User: How does a nanobody grip a small protein surface that mixes exposed hydrophobic side chains with charged ones? The target is the thiamine biosynthesis protein ThiS from Polyangiaceae.

Target: MVVIELYGVARLRAGHDHVEVEASSLGEAIQALGARCPALSPHVVEGPRLSPSYLVAVNGRHLTADPDTPLAEGDVVVLLSADAGG

Starting nanobody: EVQLVESGGGLVQPGGSLRLSCTTSTSISNIDRVGWYRQAPGKQRELVASILSSGSTYYADSMKGRFTISRDNARNTVFLEMNNLTTEDTAVYYCNALILRGDELLGMYWGQGTQVTVSS

Predicted structure:
């Protein structure tokens, strides 16, 4: 299982702080998130892709939006807005 | 800008307990998320537990019932209480802090880690 942590607008739309999904890539995780939480489409997610203003930190590492990013069992994906500037 | 210092690691026997501390250089009430992670040799870093500014907590499945995350605002510290330790818990333990505005990342900070070694 991969854990997706949600904040702000994404948390409000999903109704959850965390969502657990089966996935081996970011694209699979995002698609599963959208299926579990339809209210996230299209503002936050669309299919296997994040909306342009969103990205993730995987296990507190580099920020990415690349759906081909590999994920492993127990990974934590923090869903964040990229519009902060900075 | 925010500094995190982990402490409380060490050598402990199987079945033993440790309490890790993560002390922050800013008021912990200004930090939206603190997570404890661990990394064993040759393995990827993994979440152990996290706590939000609201007090809401999350635990990785393998840690449930053995580990407890808590916060002490007066000490600017997040604790990880670890019980029933096994050799598989041997790792460097890191704390991580997120400062957000809504879901917008304002800052992400890591401590340097504290070693936990479980060995007979």
């Amino acid at each position: 299982m991969v854990v997706i942590e949600l904040y702000g607008v994404a948390r409000l739309r999903a109704g959850h702080d965390h969502v657990e999904v089966e996935a081996s890539s970011l694209g699979e995780a995002i698609q599963a998130l959208g299926a579990r939480c339809p209210a996230l489409s299209p503002h936050v997610v669309e299919g296997p892709r994040l909306s342009p203003s969103y990205l993730v930190a995987v296990n507190g590492r580099h920020l990415t939006a690349d759906p081909d990013t590999p994920l492993a069992e127990g990974d934590v994906v923090v869903l964040l807005s990229a519009d902060a500037g900075g | 800008e925010v500094q995190l210092v982990e402490s409380g690691g060490g050598l402990v026997q199987p079945g033993g307990s440790l309490r890790l501390s993560c002390t922050t250089s800013t008021s912990i009430s200004n930090i939206d998320r603190v997570g404890w992670y661990r990394q064993a040799p040759g393995k990827q870093r993994e979440l152990v537990a996290s706590i939000l500014s609201s007090g809401s907590t999350y635990y990785a499945d393998s840690m449930k019932g053995r580990f407890t995350i808590s916060r002490d605002n007066a000490r600017n510290t997040v604790f990880l209480e670890m019980n029933n330790l096994t050799t598989e818990d041997t790792a460097v333990y890191y704390c991580n802090a997120l400062i957000l505005r809504g879901d917008e990342l304002l800052g992400m900070y890591w401590g340097q880690g504290t070693q936990v070694t479980v060995s007979s």

Reply: It has to cover nonpolar patches without stranding charges away from water. The structures and outcomes here all come from computation, not experiment. Residues are numbered sequentially along each chain, without an antibody scheme.

User: What does S56T do in CDR2?

Reply: It is predicted to be neutral. Ser56 hydrogen-bonds to target Asp17, whereas threonine only grazes it, so that bond seems dispensable. Serine stays.

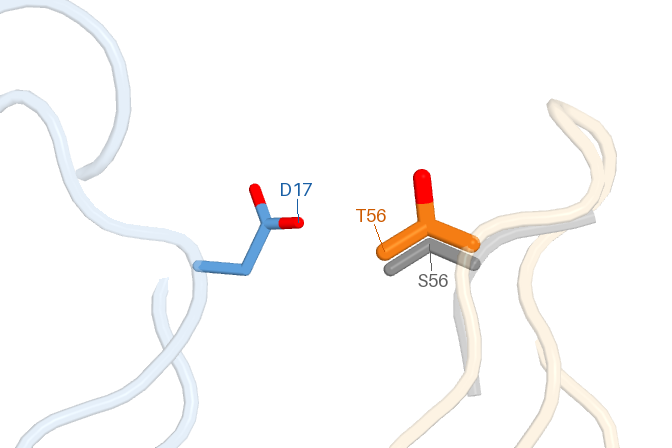
S56T beside target Asp17, with the old side chain gray, the new one orange and target residues blue. Each close-up shows one of several predicted models, with close polar atoms joined by dashes; the text counts only contacts that most of the models share.

User: Arginine there, S56R?

Reply: That mutation is predicted to be deleterious. Arginine could in principle pair with target Asp17, but no reliable pose emerges to explain the result.

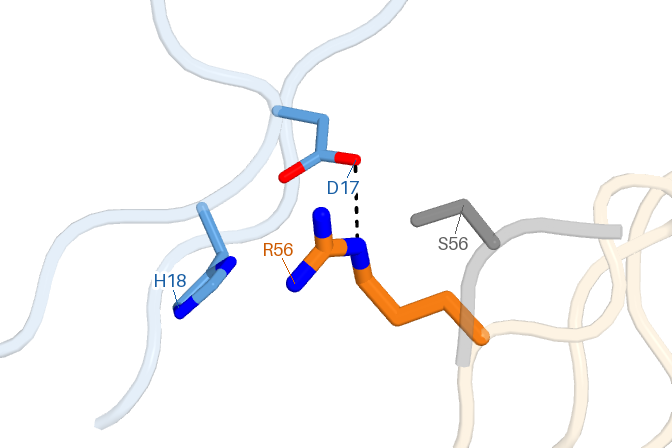
S56R with target Asp17 and His18.

User: What about D103M with E104Q in CDR3?

Reply: The pair is predicted to be beneficial and enters the parent sequence. Met103 gives up aspartate's hydrogen bond to target Tyr54 and contact with Tyr7, but adds packing against Ala10, Leu79 and Leu80, keeping the backbone bond to Ser81. Gln104 retains target Ala84 and leaves Asp83. Better hydrophobic coverage or reduced negative charge could be responsible.

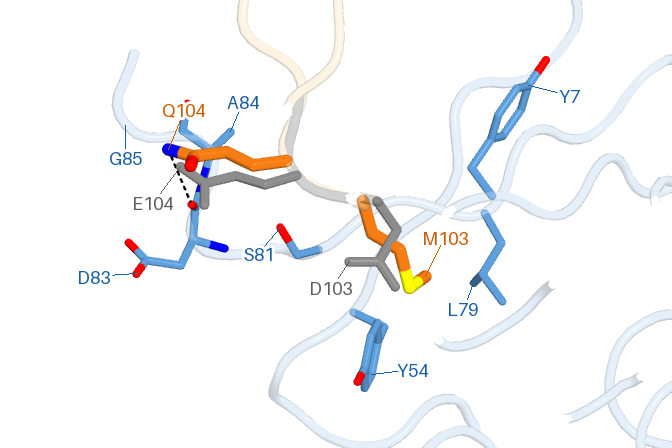
D103M and E104Q with target Tyr54, Leu79, Ser81, Asp83 and Ala84.

User: And D32N in CDR1?

Reply: This mutant is predicted to be beneficial and becomes the parent sequence. Asp32 has no steady contact, while Asn32 lies against target Tyr7, perhaps because a neutral amide is easier to shield from water. Binder Tyr58 also gains a hydrogen bond to target Glu5.

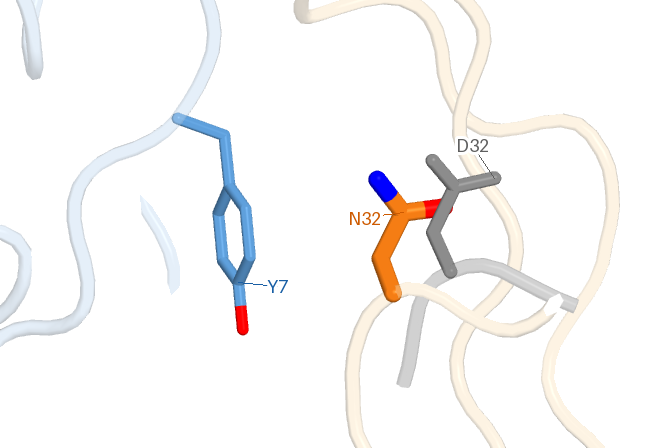
D32N with target Tyr7.

User: L52H with Y58N, both in CDR2?

Reply: Together they are predicted to be deleterious. His52 keeps leucine's contact with target Asp17, adding Tyr7 and a hydrogen bond to the Leu6 backbone. Asn58 retains target Val3 but loses tyrosine's contacts with Glu5 and His18, which may outweigh those gains.

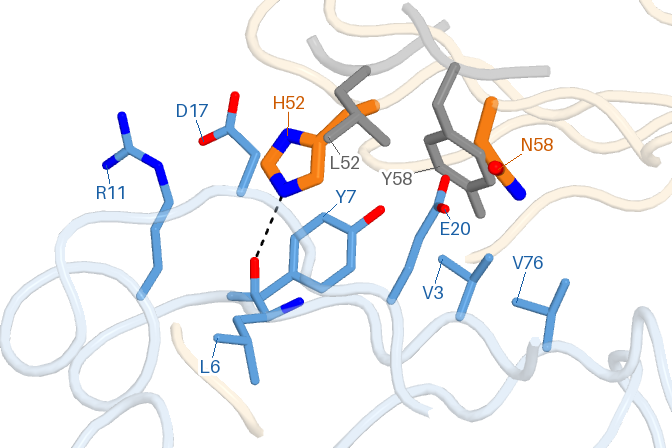
L52H and Y58N with target Val3, Leu6, Tyr7 and Asp17.

User: Suppose S56R comes with L98Y and G102N in CDR3?

Reply: The prediction is strongly deleterious, with no dependable pose. In the parent sequence, Leu98 rests on target Tyr7 and Val78, and Gly102 skims Tyr7 and Gly8. Larger residues might crowd them, but S56R is already unfavorable alone.

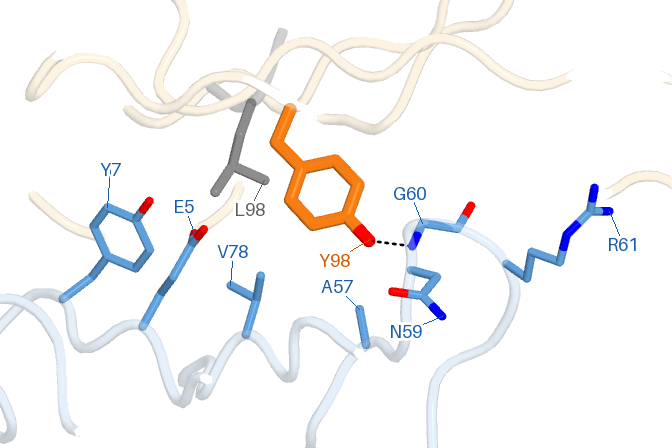
L98Y with target Glu5, Tyr7 and Val78.

User: Y58H with M103D?

Reply: This mutant is predicted to be strongly deleterious. His58 keeps only target Val3, losing Glu5 and His18. Asp103 hydrogen-bonds to target Tyr54 and Ser81 but abandons Ala10, Leu79 and Leu80. Either loss could matter.

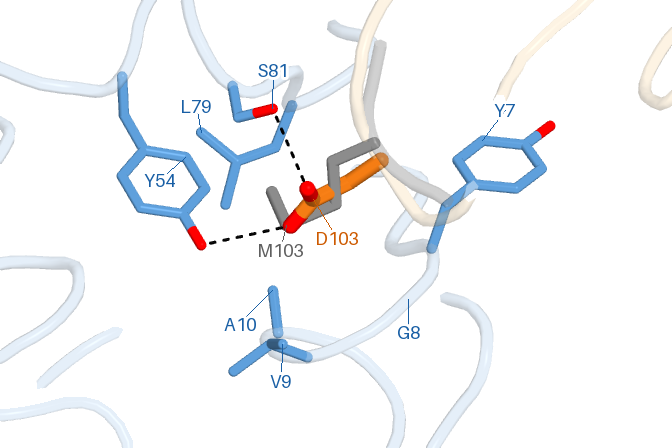
M103D with target Ala10, Tyr54, Leu79 and Ser81.

User: How about I28L, Y58H and L98M?

Reply: The combination is predicted to be deleterious. Position 28 in CDR1 makes no lasting contact either way. His58 again loses target Glu5 and His18, and Met98 keeps Val78 but loses Tyr7, so the cause is ambiguous.

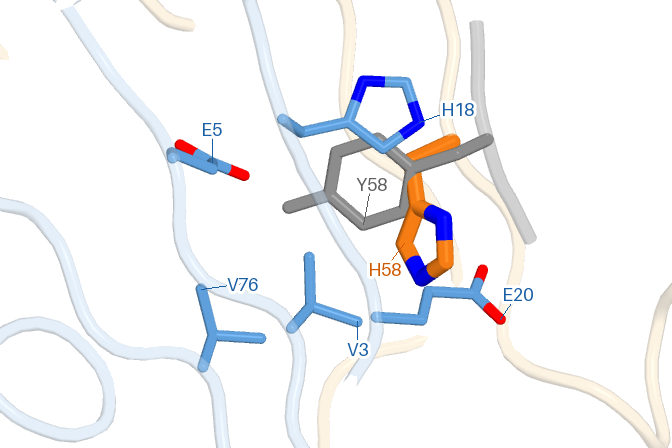
Y58H with target Val3, Glu5 and His18.

User: And M103D alone?

Reply: By itself, it is predicted to be strongly deleterious. Aspartate bonds to target Tyr54 and keeps the backbone link to Ser81, yet loses methionine's packing on Ala10, Leu79 and Leu80. This isolates position 103 and suggests that a hydrogen bond cannot repay lost hydrophobic coverage here.

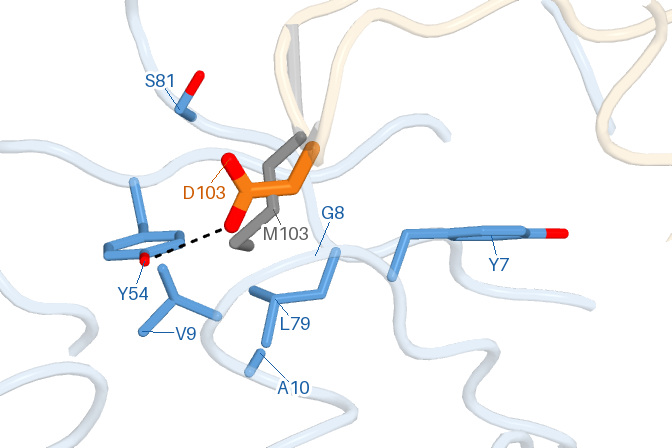
M103D with target Gly8, Ala10, Tyr54, Leu79 and Ser81.

User: What happens with R33S, S54G and G102D?

Reply: These are predicted to be strongly deleterious, and the pose is unresolved. They remove binder Arg33's salt bridge to target Glu5 and binder Ser54's hydrogen bond to Asp17, and add charge where Gly102 borders target Tyr7. Their effects cannot be separated.

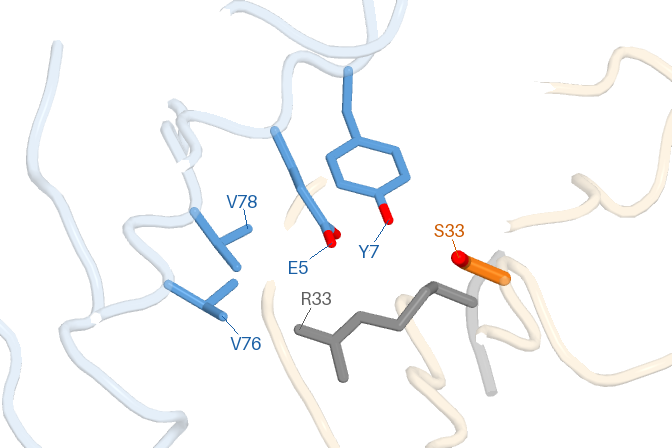
R33S with target Glu5 and Tyr7.

User: S56I with L98V?

Reply: A strongly deleterious effect is predicted, without a trustworthy pose. Isoleucine cannot hydrogen-bond to target Asp17, and valine may be too short to replace leucine against Tyr7 and Val78.

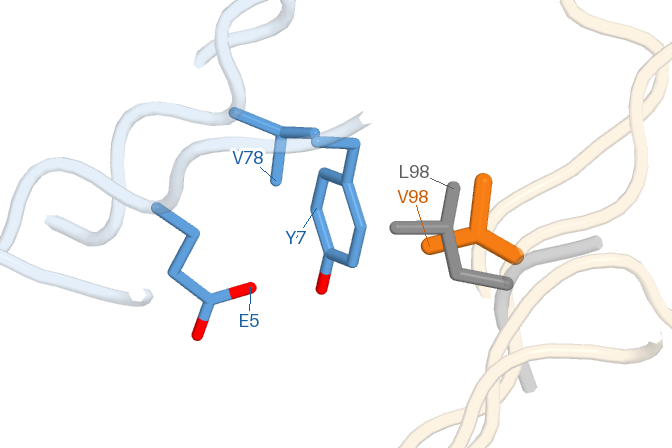
L98V with target Tyr7 and Val78.

User: R33V with M103T?

Reply: This pair is predicted to be strongly deleterious, and its placement is uncertain. Valine cannot form the salt bridge to target Glu5, and threonine probably lacks methionine's reach toward Ala10 and Leu79.

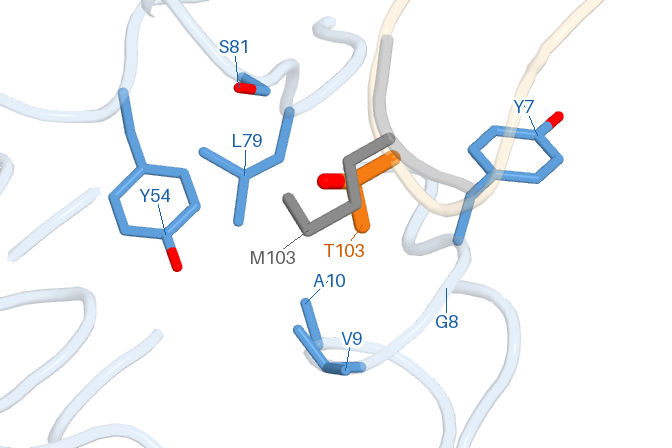
M103T laid onto the parent sequence's pose, with target Ala10, Tyr54 and Leu79.

User: What does S53D do in CDR2?

Reply: It is predicted to be beneficial and joins the parent sequence. Ser53 has no stable partner, whereas Asp53 forms a salt bridge with Arg11 on the target's helix. Here the added charge meets its opposite, which likely explains the gain.

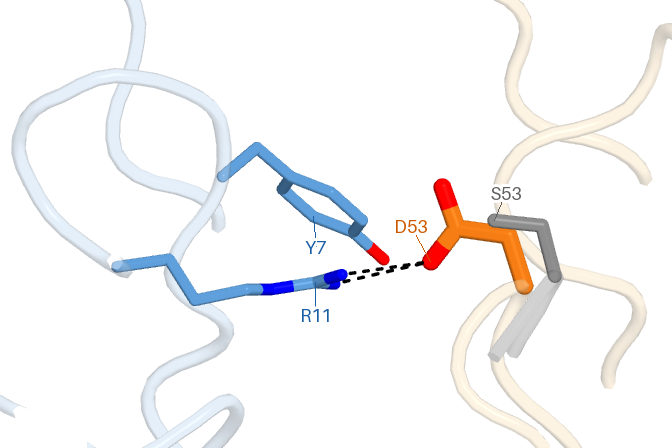
S53D with target Tyr7 and Arg11.

User: And L100K in CDR3?

Reply: The mutation is predicted to be strongly deleterious. Lysine still touches target Tyr7 and Leu80, as leucine does, but probably pays for bringing a charge into nonpolar surroundings. Binder Met103 also loses target Ala10 and Leu79.

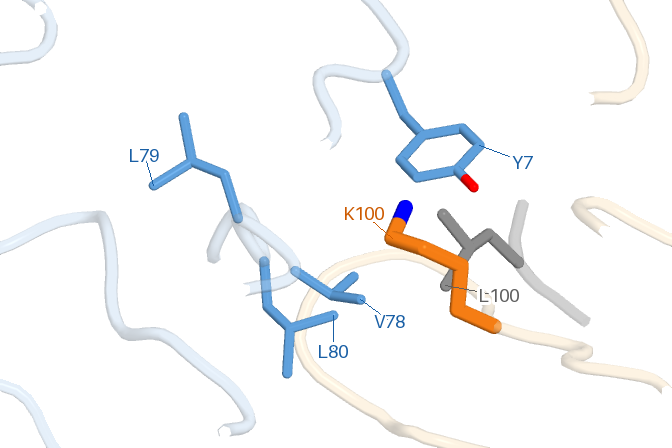
L100K with target Tyr7, Leu79 and Leu80.

User: What about I28L, S54T and L98M?

Reply: The trio is predicted to be beneficial, and all three enter the parent sequence. Thr54 keeps serine's hydrogen bond to target Asp17 and adds packing there. Met98 holds target Val78 but releases Tyr7, which binder Arg33 now touches. Leu28 has no steady contact. No single mutation earns the credit, though the shared I28L and L98M point to Y58H as the earlier trio's likely liability.

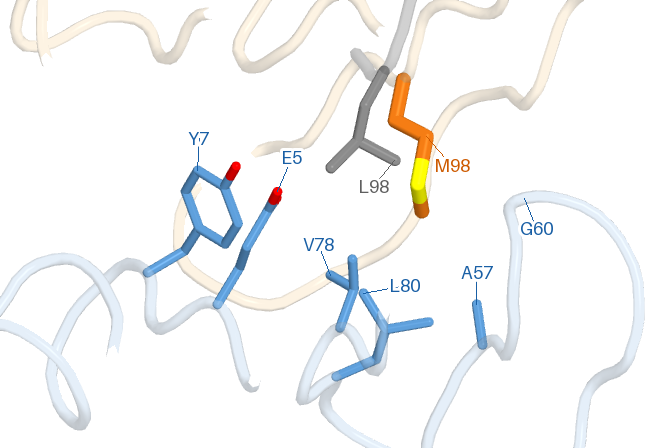
L98M with target Tyr7, Val78 and Leu80.

User: R33I with Y58R?

Reply: This mutant is predicted to be strongly deleterious. Ile33 keeps target Tyr7 but loses the Glu5 salt bridge. Arg58 bridges to target Glu5 and Asp17, yet gives up tyrosine's packing on Val3 and Val76, while binder Leu52 loses its contacts. Relocating the charge apparently cannot replace the original arrangement.

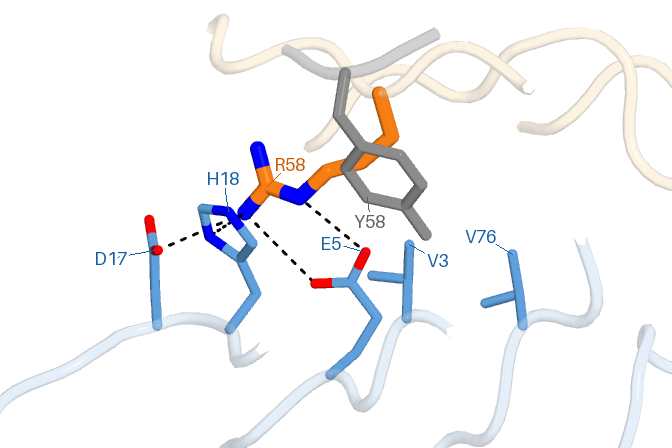
Y58R with target Val3, Glu5, Asp17, His18 and Val76.

User: How does L52I fare?

Reply: It is predicted to be deleterious. Leu52 now spans target Glu5, Asp17 and His18, while isoleucine touches only Asp17. Branching nearer the backbone probably fits this spot less well.

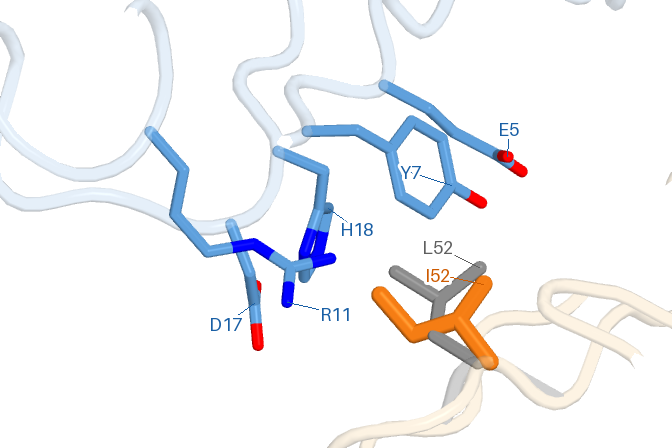
L52I with target Glu5, Asp17 and His18.

User: And L100G?

Reply: Glycine is predicted to be strongly deleterious. Leucine's packing on target Tyr7 and Leu80 disappears, and binder Met98 picks up both without rescuing the mutant. Together with L100K, this suggests the position needs nonpolar bulk.

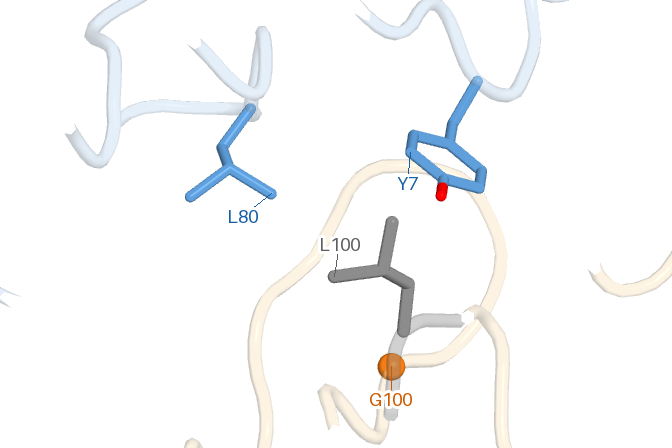
L100G with target Tyr7 and Leu80.

User: Which design is best overall, and what does this target want?

Reply: The best carries I28L, D32N, S53D, S54T, L98M, D103M and E104Q. It is predicted to be far better than the start, with a confidently modelled interface.

Final nanobody: EVQLVESGGGLVQPGGSLRLSCTTSTSLSNINRVGWYRQAPGKQRELVASILDTGSTYYADSMKGRFTISRDNARNTVFLEMNNLTTEDTAVYYCNAMILRGMQLLGMYWGQGTQVTVSS

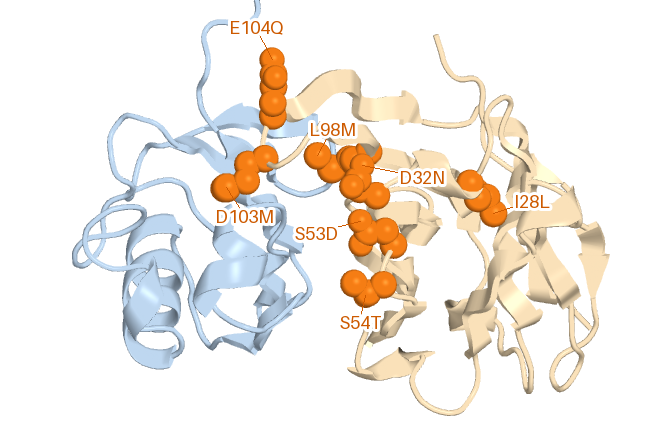
The whole final complex, with the target pale blue, the binder pale orange and side chains that differ from the start as orange spheres.

The predictions favor a hydrophobic CDR3: Leu100 against target Tyr7 and Leu80, and Met103 across Ala10, Tyr54 and Leu79, with its backbone bonded to Ser81. Leucine or methionine at 98 covers target Val78, and neutral Asn32 suits Tyr7.

Around these, they favor Asp53 opposite target Arg11, Leu52 against Glu5, Asp17 and His18, and small hydroxyl residues at 54 and 56 near Asp17. Arg33 paired with target Glu5 and Tyr58 spanning Val3, Glu5 and His18 also look worth keeping, although both are replaced only in combinations.

They disfavor lysine or glycine at 100, aspartate at 103, isoleucine at 52 and arginine at 56. Charge appears most useful where it finds a partner without sacrificing hydrophobic packing.